# Antibody Fv variants against an ANTAR domain-containing protein

The target was an ANTAR domain-containing protein from Actinomycetospora.

Target sequence: MSDTAAGQVLPPHAITSATGILMERYDCTEDDATEVLIDWSLRTGVGLTDVVAWLIKDARSVPAGS

Starting Fv, numbered sequentially along each chain: VH: EVQLQQSGAELVKPGASVKLSCKASGYTFTDYIMYWVKQRPGQGPEWIGEIDPETGDTKFNEKFKSKATLTVDKSSSTAYIQLSSLTSEDSAVYYCSSTLQGTPPGELPEYWGQGTTLTVSS VL: DVVMTQTPKFLLVSAGDRVTITCKASQSILVALAWYQQKPGQSPKLLIYYAIFRYTGVPDRFTGSGYGTDFTFTISAVQAEDLAVYFCQQEKYLPYTFGGGTKLEIK

A model of the two together, with the target as the first chain:
Amino acid sequence: MSDTAAGQVLPPHAITSATGILMERYDCTEDDATEVLIDWSLRTGVGLTDVVAWLIKDARSVPAGS
Amino acid sequence: EVQLQQSGAELVKPGASVKLSCKASGYTFTDYIMYWVKQRPGQGPEWIGEIDPETGDTKFNEKFKSKATLTVDKSSSTAYIQLSSLTSEDSAVYYCSSTLQGTPPGELPEYWGQGTTLTVSS
Amino acid sequence: DVVMTQTPKFLLVSAGDRVTITCKASQSILVALAWYQQKPGQSPKLLIYYAIFRYTGVPDRFTGSGYGTDFTFTISAVQAEDLAVYFCQQEKYLPYTFGGGTKLEIK
């Protein structure tokens, strides 16, 4: 129910993590990265939460810290 | 294994109509948008249009809207393109392709048929 | 329609060479760009989607980059089996237009 709750409303840090991934991968601004996430959500009909979750999962090929 | 099996080559005269088929297997036919591409030698491919096999709803490149009619037969998992009032400009290879829906990314076509060669000749 | 300008139209290279192909969109398509390979007598095969993601089974010598209007496709070390025509396609705005293609031949 707080910003630590799984699933319902993504905390700001999850969205920030996703935009960070896109900014690095595409060499674009944070505003551009946000626009990409929204476009993916609208194009697929998939909620923004699930788009962000997918992107973070895709980036998981590098283990979180060591 | 997913397959899109297209109908065989066609040789037709100007002014005629032709109906090309694309039979899908190995996946749930209504889960994927089916779209069609025209490819002439020496030119880039052209996106013709798409059909949602679940609803029958279509979207077209305006260039092809009066030329092409897209349909599906859910019972046979087959999509069709009918091309009317044929001219030599319609001579091309025609491809069907299917797209995974509802999963980002991955909206792009992932499966392709082998193509059908259409020759329009006097 | 969004015009996709693909260059070069033709490349003749030796095995092991680095190949670079570009596509420019007439307006921003964000990242909605795919790269296809079409070998002689075959249907197109998807290599790269959303500008940078390799499709399943695509070797890592194939890479894509770009955002907005300027996109690049690279083969880091060309192999003989890479002989093909390569196309970009934008998927943001109907109709989903293709670049004119780049024919890659091995010397």

Nothing was tested at the bench; all structures and effects on binding are predictions.

## 1. VH Glu107→Tyr, VL Lys92→Trp

VL Lys92, in CDR-L3, formed a salt bridge with target Asp39 while lying near the like-charged target Arg43. VH Glu107, in CDR-H3, had no lasting contact. Together the swaps were predicted to weaken binding. The tryptophan packed on Asp39 and the tyrosine stayed clear, while VL Leu30 lost Asp39 and VL Val31 lost target Trp40. Giving up the salt bridge probably cost more than removing the repulsion gained.

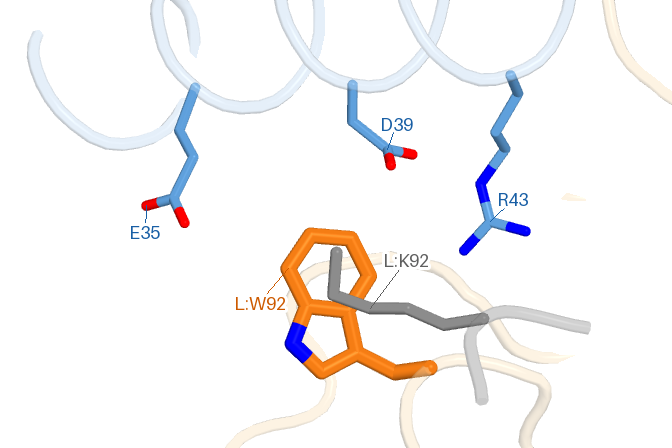
VL Lys92→Trp with target Glu35, Asp39 and Arg43 (old side chain gray, new orange, target blue). Here and below, any dashes link polar atoms that lie close in one sampled model; only those that persist from model to model count as bonds in the text.

## 2. VH Thr103→Gly, VH Glu107→Ile, VL Ala32→Lys

VH Thr103 grazed target Thr44 and Val46, VL Ala32 in CDR-L1 grazed target Arg43, and VH Glu107 was free. The calculation strongly disfavored this variant and could not place it reliably on the target. A lysine beside Arg43 or a glycine loosening CDR-H3 might have been responsible.

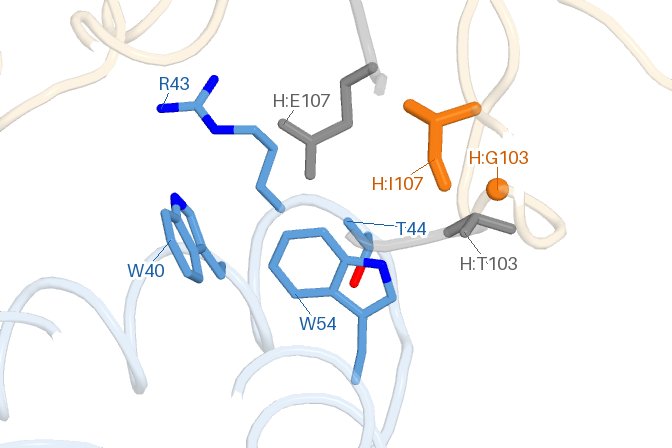
VH Glu107→Ile and Thr103→Gly, overlaid on the earlier design's pose, with target Trp40, Arg43, Thr44 and Trp54.

## 3. VH Gly102→Asn, VH Thr103→Val, VL Ala32→Ser

Both VH residues lightly touched target Thr44 and Val46, and VL Ala32 brushed target Arg43. The variant was predicted to bind more tightly and became the working design. Contacts remained light, with VH Asn102 also reaching target Gly45 and VL Ser32 reaching target Asp39. Replacing glycine may have steadied CDR-H3, though no swap could be credited alone.

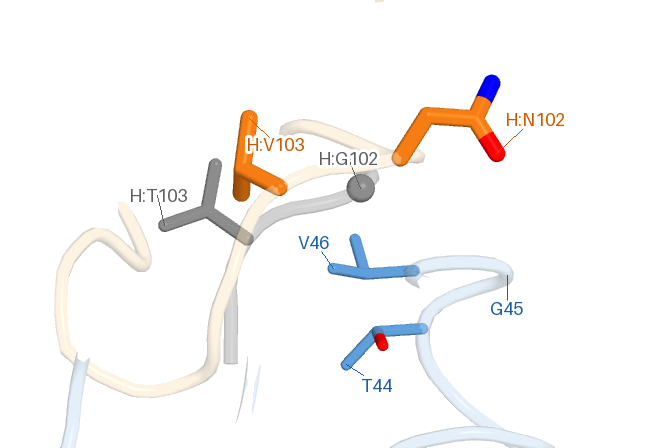
VH Gly102→Asn and Thr103→Val with target Thr44, Gly45 and Val46.

## 4. VH Leu108→Arg, VL Phe53→Ile

VL Phe53, in CDR-L2, lay against target Trp40 and Trp54, while VH Leu108 had no regular partner. This pair gave a better predicted binder and was carried forward. Neither new residue held a contact. VL Ser32 gained a hydrogen bond to target Arg43, and VH Pro104 left target Val46. With aromatic packing lost, the contacts offered no clear explanation for the gain.

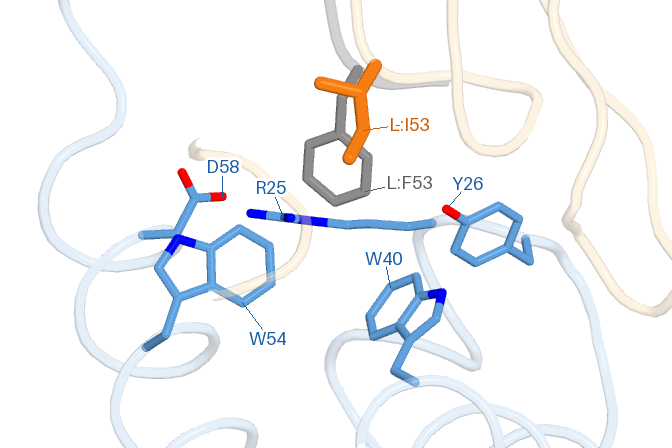
VL Phe53→Ile with target Tyr26, Trp40 and Trp54.

## 5. VL Leu30→Val, VL Tyr93→Arg

VL Leu30, in CDR-L1, rested on target Glu35 and Asp39, and VL Tyr93 made no stable contact. Binding was predicted to weaken, so the working design stood. The valine touched Glu35 and Val36 but missed Asp39, and the arginine found no partner. The shorter side chain may have covered this helix less well, though the arginine could also have contributed.

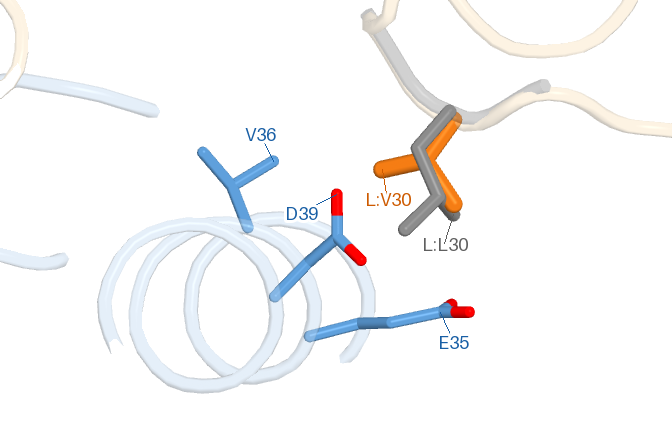
VL Leu30→Val with target Glu35, Val36 and Asp39.

## 6. VH Pro105→Ile, VL Val31→Phe, VL Glu91→Gln

VH Pro105 packed against target Trp40, Thr44 and Trp54, and VL Val31 against target Tyr26, Val36 and Trp40. VL Glu91 had a backbone hydrogen bond with target Arg43. The result was a far poorer predicted binder, with no dependable docked position. Crowding around Trp40, a more flexible CDR-H3 and the loss of a negative charge near Arg43 were all plausible causes.

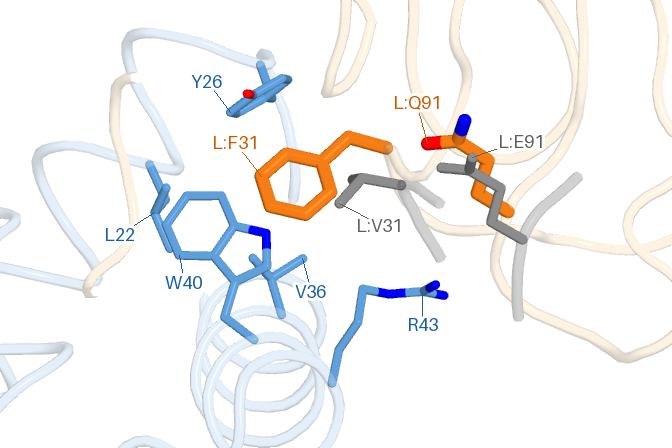
VL Val31→Phe and Glu91→Gln with target Tyr26, Val36, Trp40 and Arg43.

## 7. VH Leu100→Lys

VH Leu100, in CDR-H3, had no persistent contact with the target. The calculation favored the swap, and it joined the working design. The lysine made no contact either, and VL Lys92 lost a backbone hydrogen bond with target Arg43. The benefit was presumably indirect, perhaps through loop shape or long-range attraction to the acidic target.

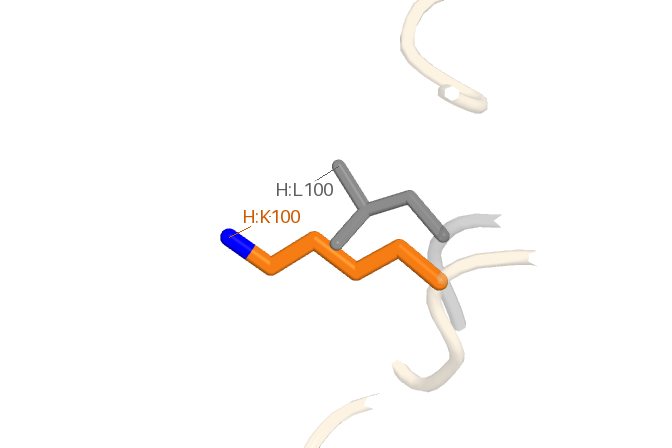
VH Leu100→Lys, with no target residue near enough to draw.

## 8. VL Leu30→Ser, VL Ile53→Phe, VL Glu91→Asp

VL Leu30 covered target Glu35, Val36 and Asp39, VL Ile53 was unengaged, and VL Glu91 held target Arg43 through a backbone hydrogen bond. Predicted binding was essentially unchanged, and the swaps were not kept. The phenylalanine packed on target Trp40, Trp54, Leu55 and Asp58, and the aspartate preserved the backbone bond. However, the serine only skimmed Val36, and VL Lys92 lost its salt bridge while regaining its bond to Arg43. Gains and losses may have cancelled.

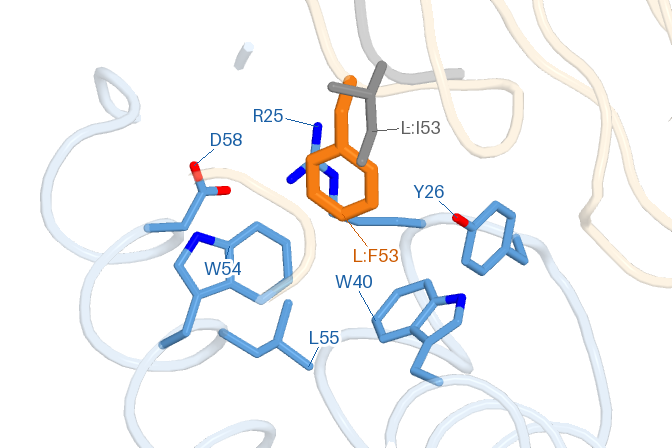
VL Ile53→Phe with target Trp40, Trp54, Leu55 and Asp58.

## 9. VL Val31→Leu, VL Arg54→Tyr

VL Val31 sat among target Tyr26, Val36 and Trp40, while VL Arg54 in CDR-L2 made no sustained contact. The variant was predicted to bind much more weakly. The leucine lost Trp40, the tyrosine stayed off the target, and VL Tyr50 lost its backbone hydrogen bond to Tyr26. VH Pro104 and Pro105 also shed contacts. Leucine may have been too long for the site, or the arginine may have supported CDR-L2.

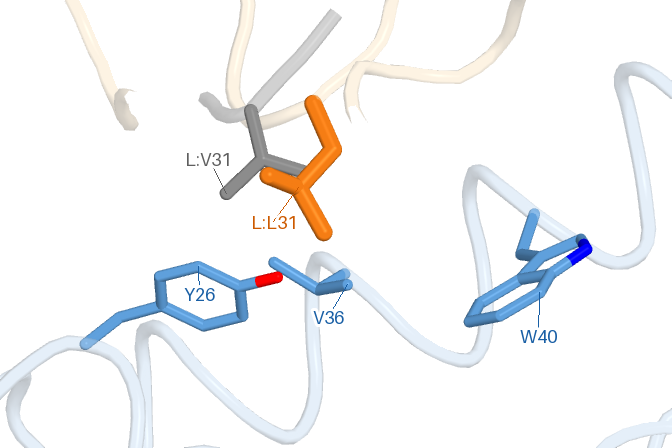
VL Val31→Leu with target Tyr26, Val36 and Trp40.

## 10. VL Ser32→Ala

VL Ser32 by now only brushed target Asp39 and Arg43. Restoring alanine left predicted binding about level, and the working design kept serine. The alanine grazed Arg43 alone. The hydroxyl apparently added little, which suggested that the VH swaps mattered more in variant 3.

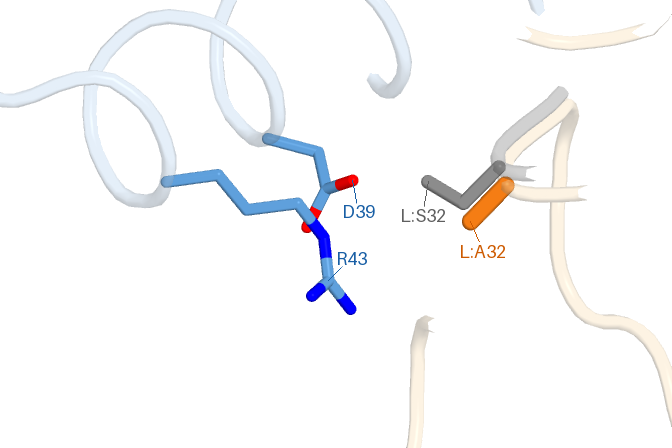
VL Ser32→Ala with target Asp39 and Arg43.

## 11. VH Asp52→Asn, VL Val31→Thr

VH Asp52, in CDR-H2, was not engaged, and VL Val31 touched target Tyr26, Val36 and Trp40. The calculation showed no real preference, so neither swap was adopted. The asparagine remained free, while the threonine packed on Tyr26 and Val36 and hydrogen-bonded to Trp40. Threonine has nearly the shape of valine, which probably let it fit.

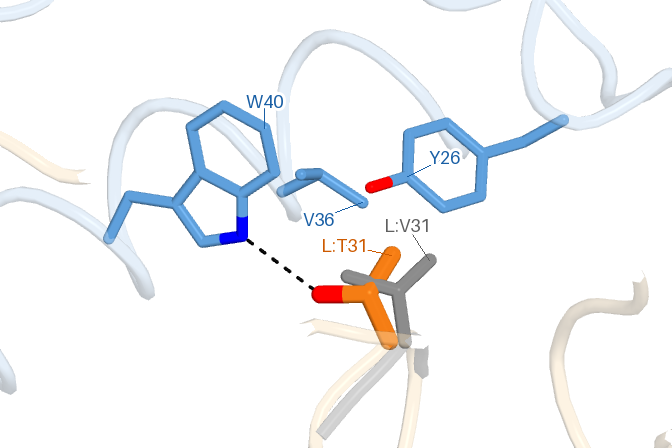
VL Val31→Thr with target Tyr26, Val36 and Trp40.

## 12. VH Gly106→Val, VL Arg54→Asn

VH Gly106 just reached target Trp54, and VL Arg54 had no steady partner. These swaps were predicted to weaken binding sharply. The valine packed on Trp54 and the asparagine made no contact, while VH Pro105 slipped off target Thr44. The loop may have needed the backbone freedom of glycine. Alternatively, losing VL Arg54, as in variant 9, may have done the damage.

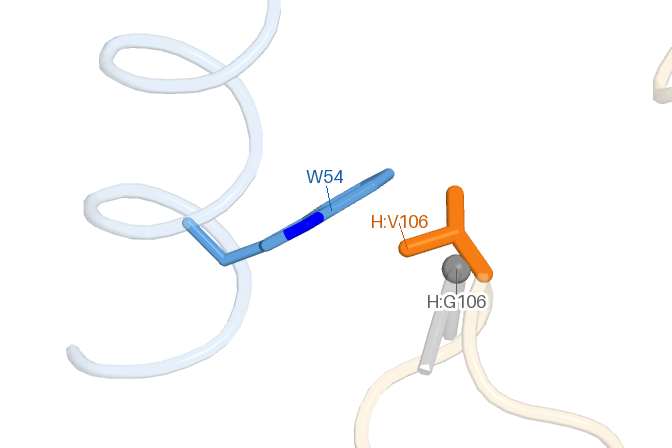
VH Gly106→Val with target Trp54.

## 13. VL Ser32→Met

VL Ser32 made only glancing contact with target Asp39 and Arg43. Methionine was predicted to bind about equally well and was not retained. It packed on target Asp39 and Trp40, but VH Pro105 lost target Thr44 and VL Tyr50 lost Arg43. The flexible side chain seemed to fit at some cost to other contacts.

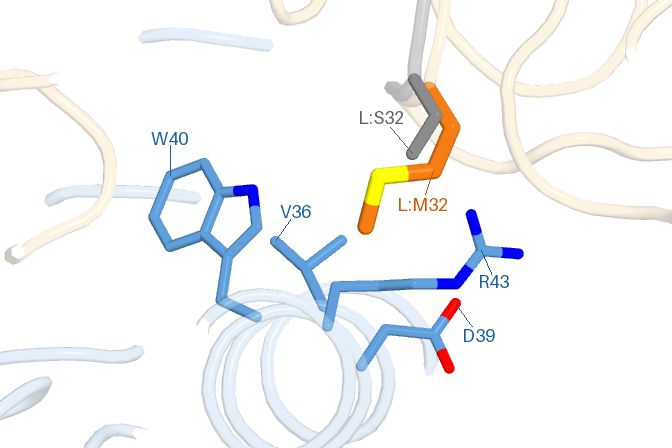
VL Ser32→Met with target Val36, Asp39, Trp40 and Arg43.

## 14. VH Glu107→Leu, VL Leu30→Ile, VL Ser32→Leu

VH Glu107 now grazed target Trp54, VL Leu30 spanned target Glu35, Val36 and Asp39, and VL Ser32 brushed target Asp39 and Arg43. The calculation heavily disfavored the combination. VL Ile30 kept only Glu35, VL Leu32 added no packing, and VH Leu107 lost touch with the target. VL Val31 came off target Trp40, although VL Tyr96 gained a hydrogen bond to Arg43. CDR-L1 probably fitted less well, but replacing the glutamate may also have mattered.

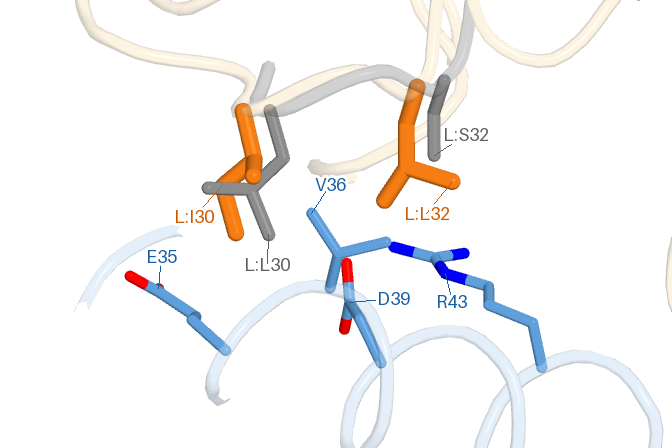
VL Leu30→Ile and Ser32→Leu with target Glu35, Val36, Asp39 and Arg43.

## 15. VH Val103→Ile

VH Val103 lay lightly against target Thr44 and Val46. Isoleucine made a poorer predicted binder. It kept the same faint contacts, but VH Pro105 lost Thr44. The extra carbon may have nudged the loop, though variant 13 had lost that contact without penalty.

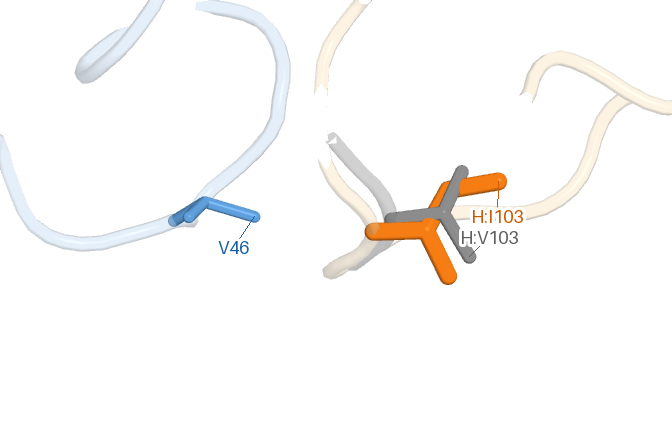
VH Val103→Ile with target Val46.

## 16. VH Pro105→Gln

VH Pro105 nestled against target Trp40, Thr44 and Trp54. This single swap was predicted to weaken binding greatly. Glutamine still reached both tryptophans but lost Thr44, and the backbone-to-backbone hydrogen bond between VH Asn102 and Thr44 disappeared. Proline probably both fixed the loop's shape and offered a compact nonpolar ring to the tryptophans, consistent with the result for isoleucine in variant 6.

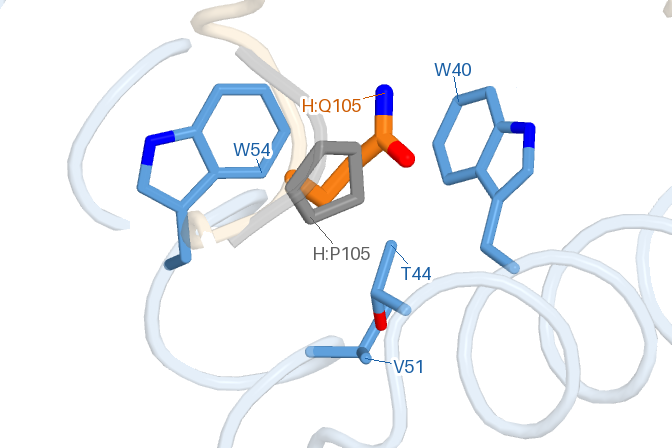
VH Pro105→Gln with target Trp40, Thr44, Val51 and Trp54.

## 17. VH Lys100→Leu, VH Val103→Thr, VL Leu94→Ile

VH Val103 skimmed target Thr44 and Val46, while VH Lys100 and VL Leu94 had no lasting contacts. The variant was predicted to bind far more weakly. The new residues behaved much like the old, and VL Tyr50 lost target Arg43, as it had in neutral variants. The contacts therefore explained little, but undoing the swap favored in variant 7 likely contributed.

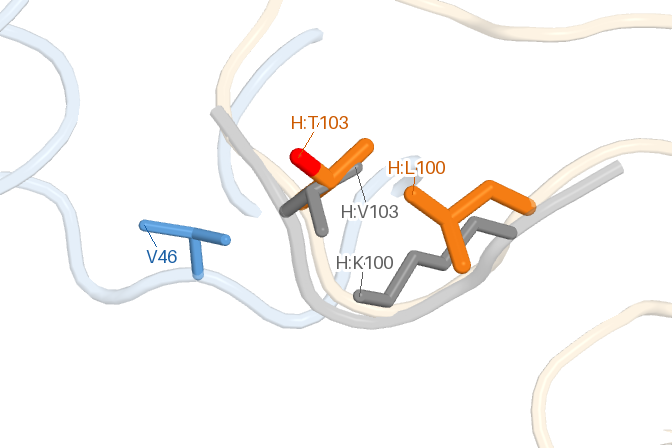
VH Val103→Thr and Lys100→Leu with target Val46.

## The final design and what the target wants

The best design was variant 7, carrying VH Lys100, Asn102, Val103 and Arg108 with VL Ser32 and Ile53. It was predicted to bind much more tightly than the starting Fv, with moderate confidence in the modelled interface.

Final sequence: VH: EVQLQQSGAELVKPGASVKLSCKASGYTFTDYIMYWVKQRPGQGPEWIGEIDPETGDTKFNEKFKSKATLTVDKSSSTAYIQLSSLTSEDSAVYYCSSTKQNVPPGERPEYWGQGTTLTVSS VL: DVVMTQTPKFLLVSAGDRVTITCKASQSILVSLAWYQQKPGQSPKLLIYYAIIRYTGVPDRFTGSGYGTDFTFTISAVQAEDLAVYFCQQEKYLPYTFGGGTKLEIK

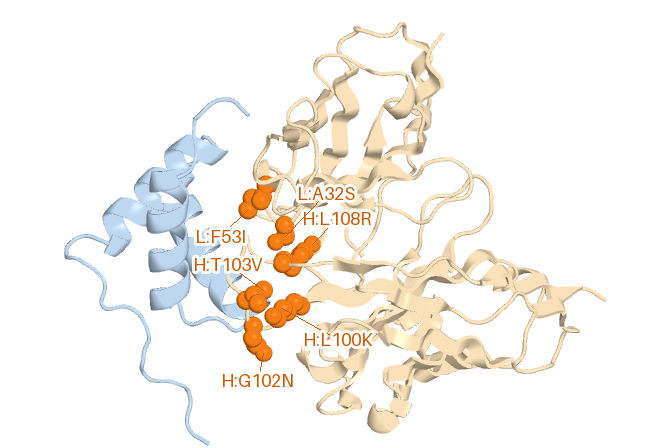
The final complex, with the target pale blue, the binder pale orange and side chains changed from the start as orange spheres.

The predictions favored compact side chains around target Trp40 and Trp54. VH Pro105 had the clearest support, with VH Pro104 beside it on Trp54 and the VH Asn102 backbone bonded to target Thr44. VL position 31 suited a small, branched valine or threonine, and valine was preferred to isoleucine at VH position 103.

Along the target's acidic helix, the favored designs kept VL Leu30 over Glu35, Val36 and Asp39, VL Lys92 paired with Asp39, and the VL Glu91 backbone bond to Arg43. VL Tyr50 and Ile52 met target Tyr26, and framework VL Tyr67 met target Cys28 and Asp32, but these three were never varied. VL position 32 accepted alanine, serine or methionine. Away from direct contact, lysine was favored over leucine at VH position 100.

The predictions argued against replacing VH Pro105. On evidence from combined swaps only, they also cautioned against enlarging VL Val31, putting valine or isoleucine at VL position 30, and replacing VL Lys92, VL Arg54, VH Gly106 or VH Glu107. Added packing alone did not reliably improve predicted binding.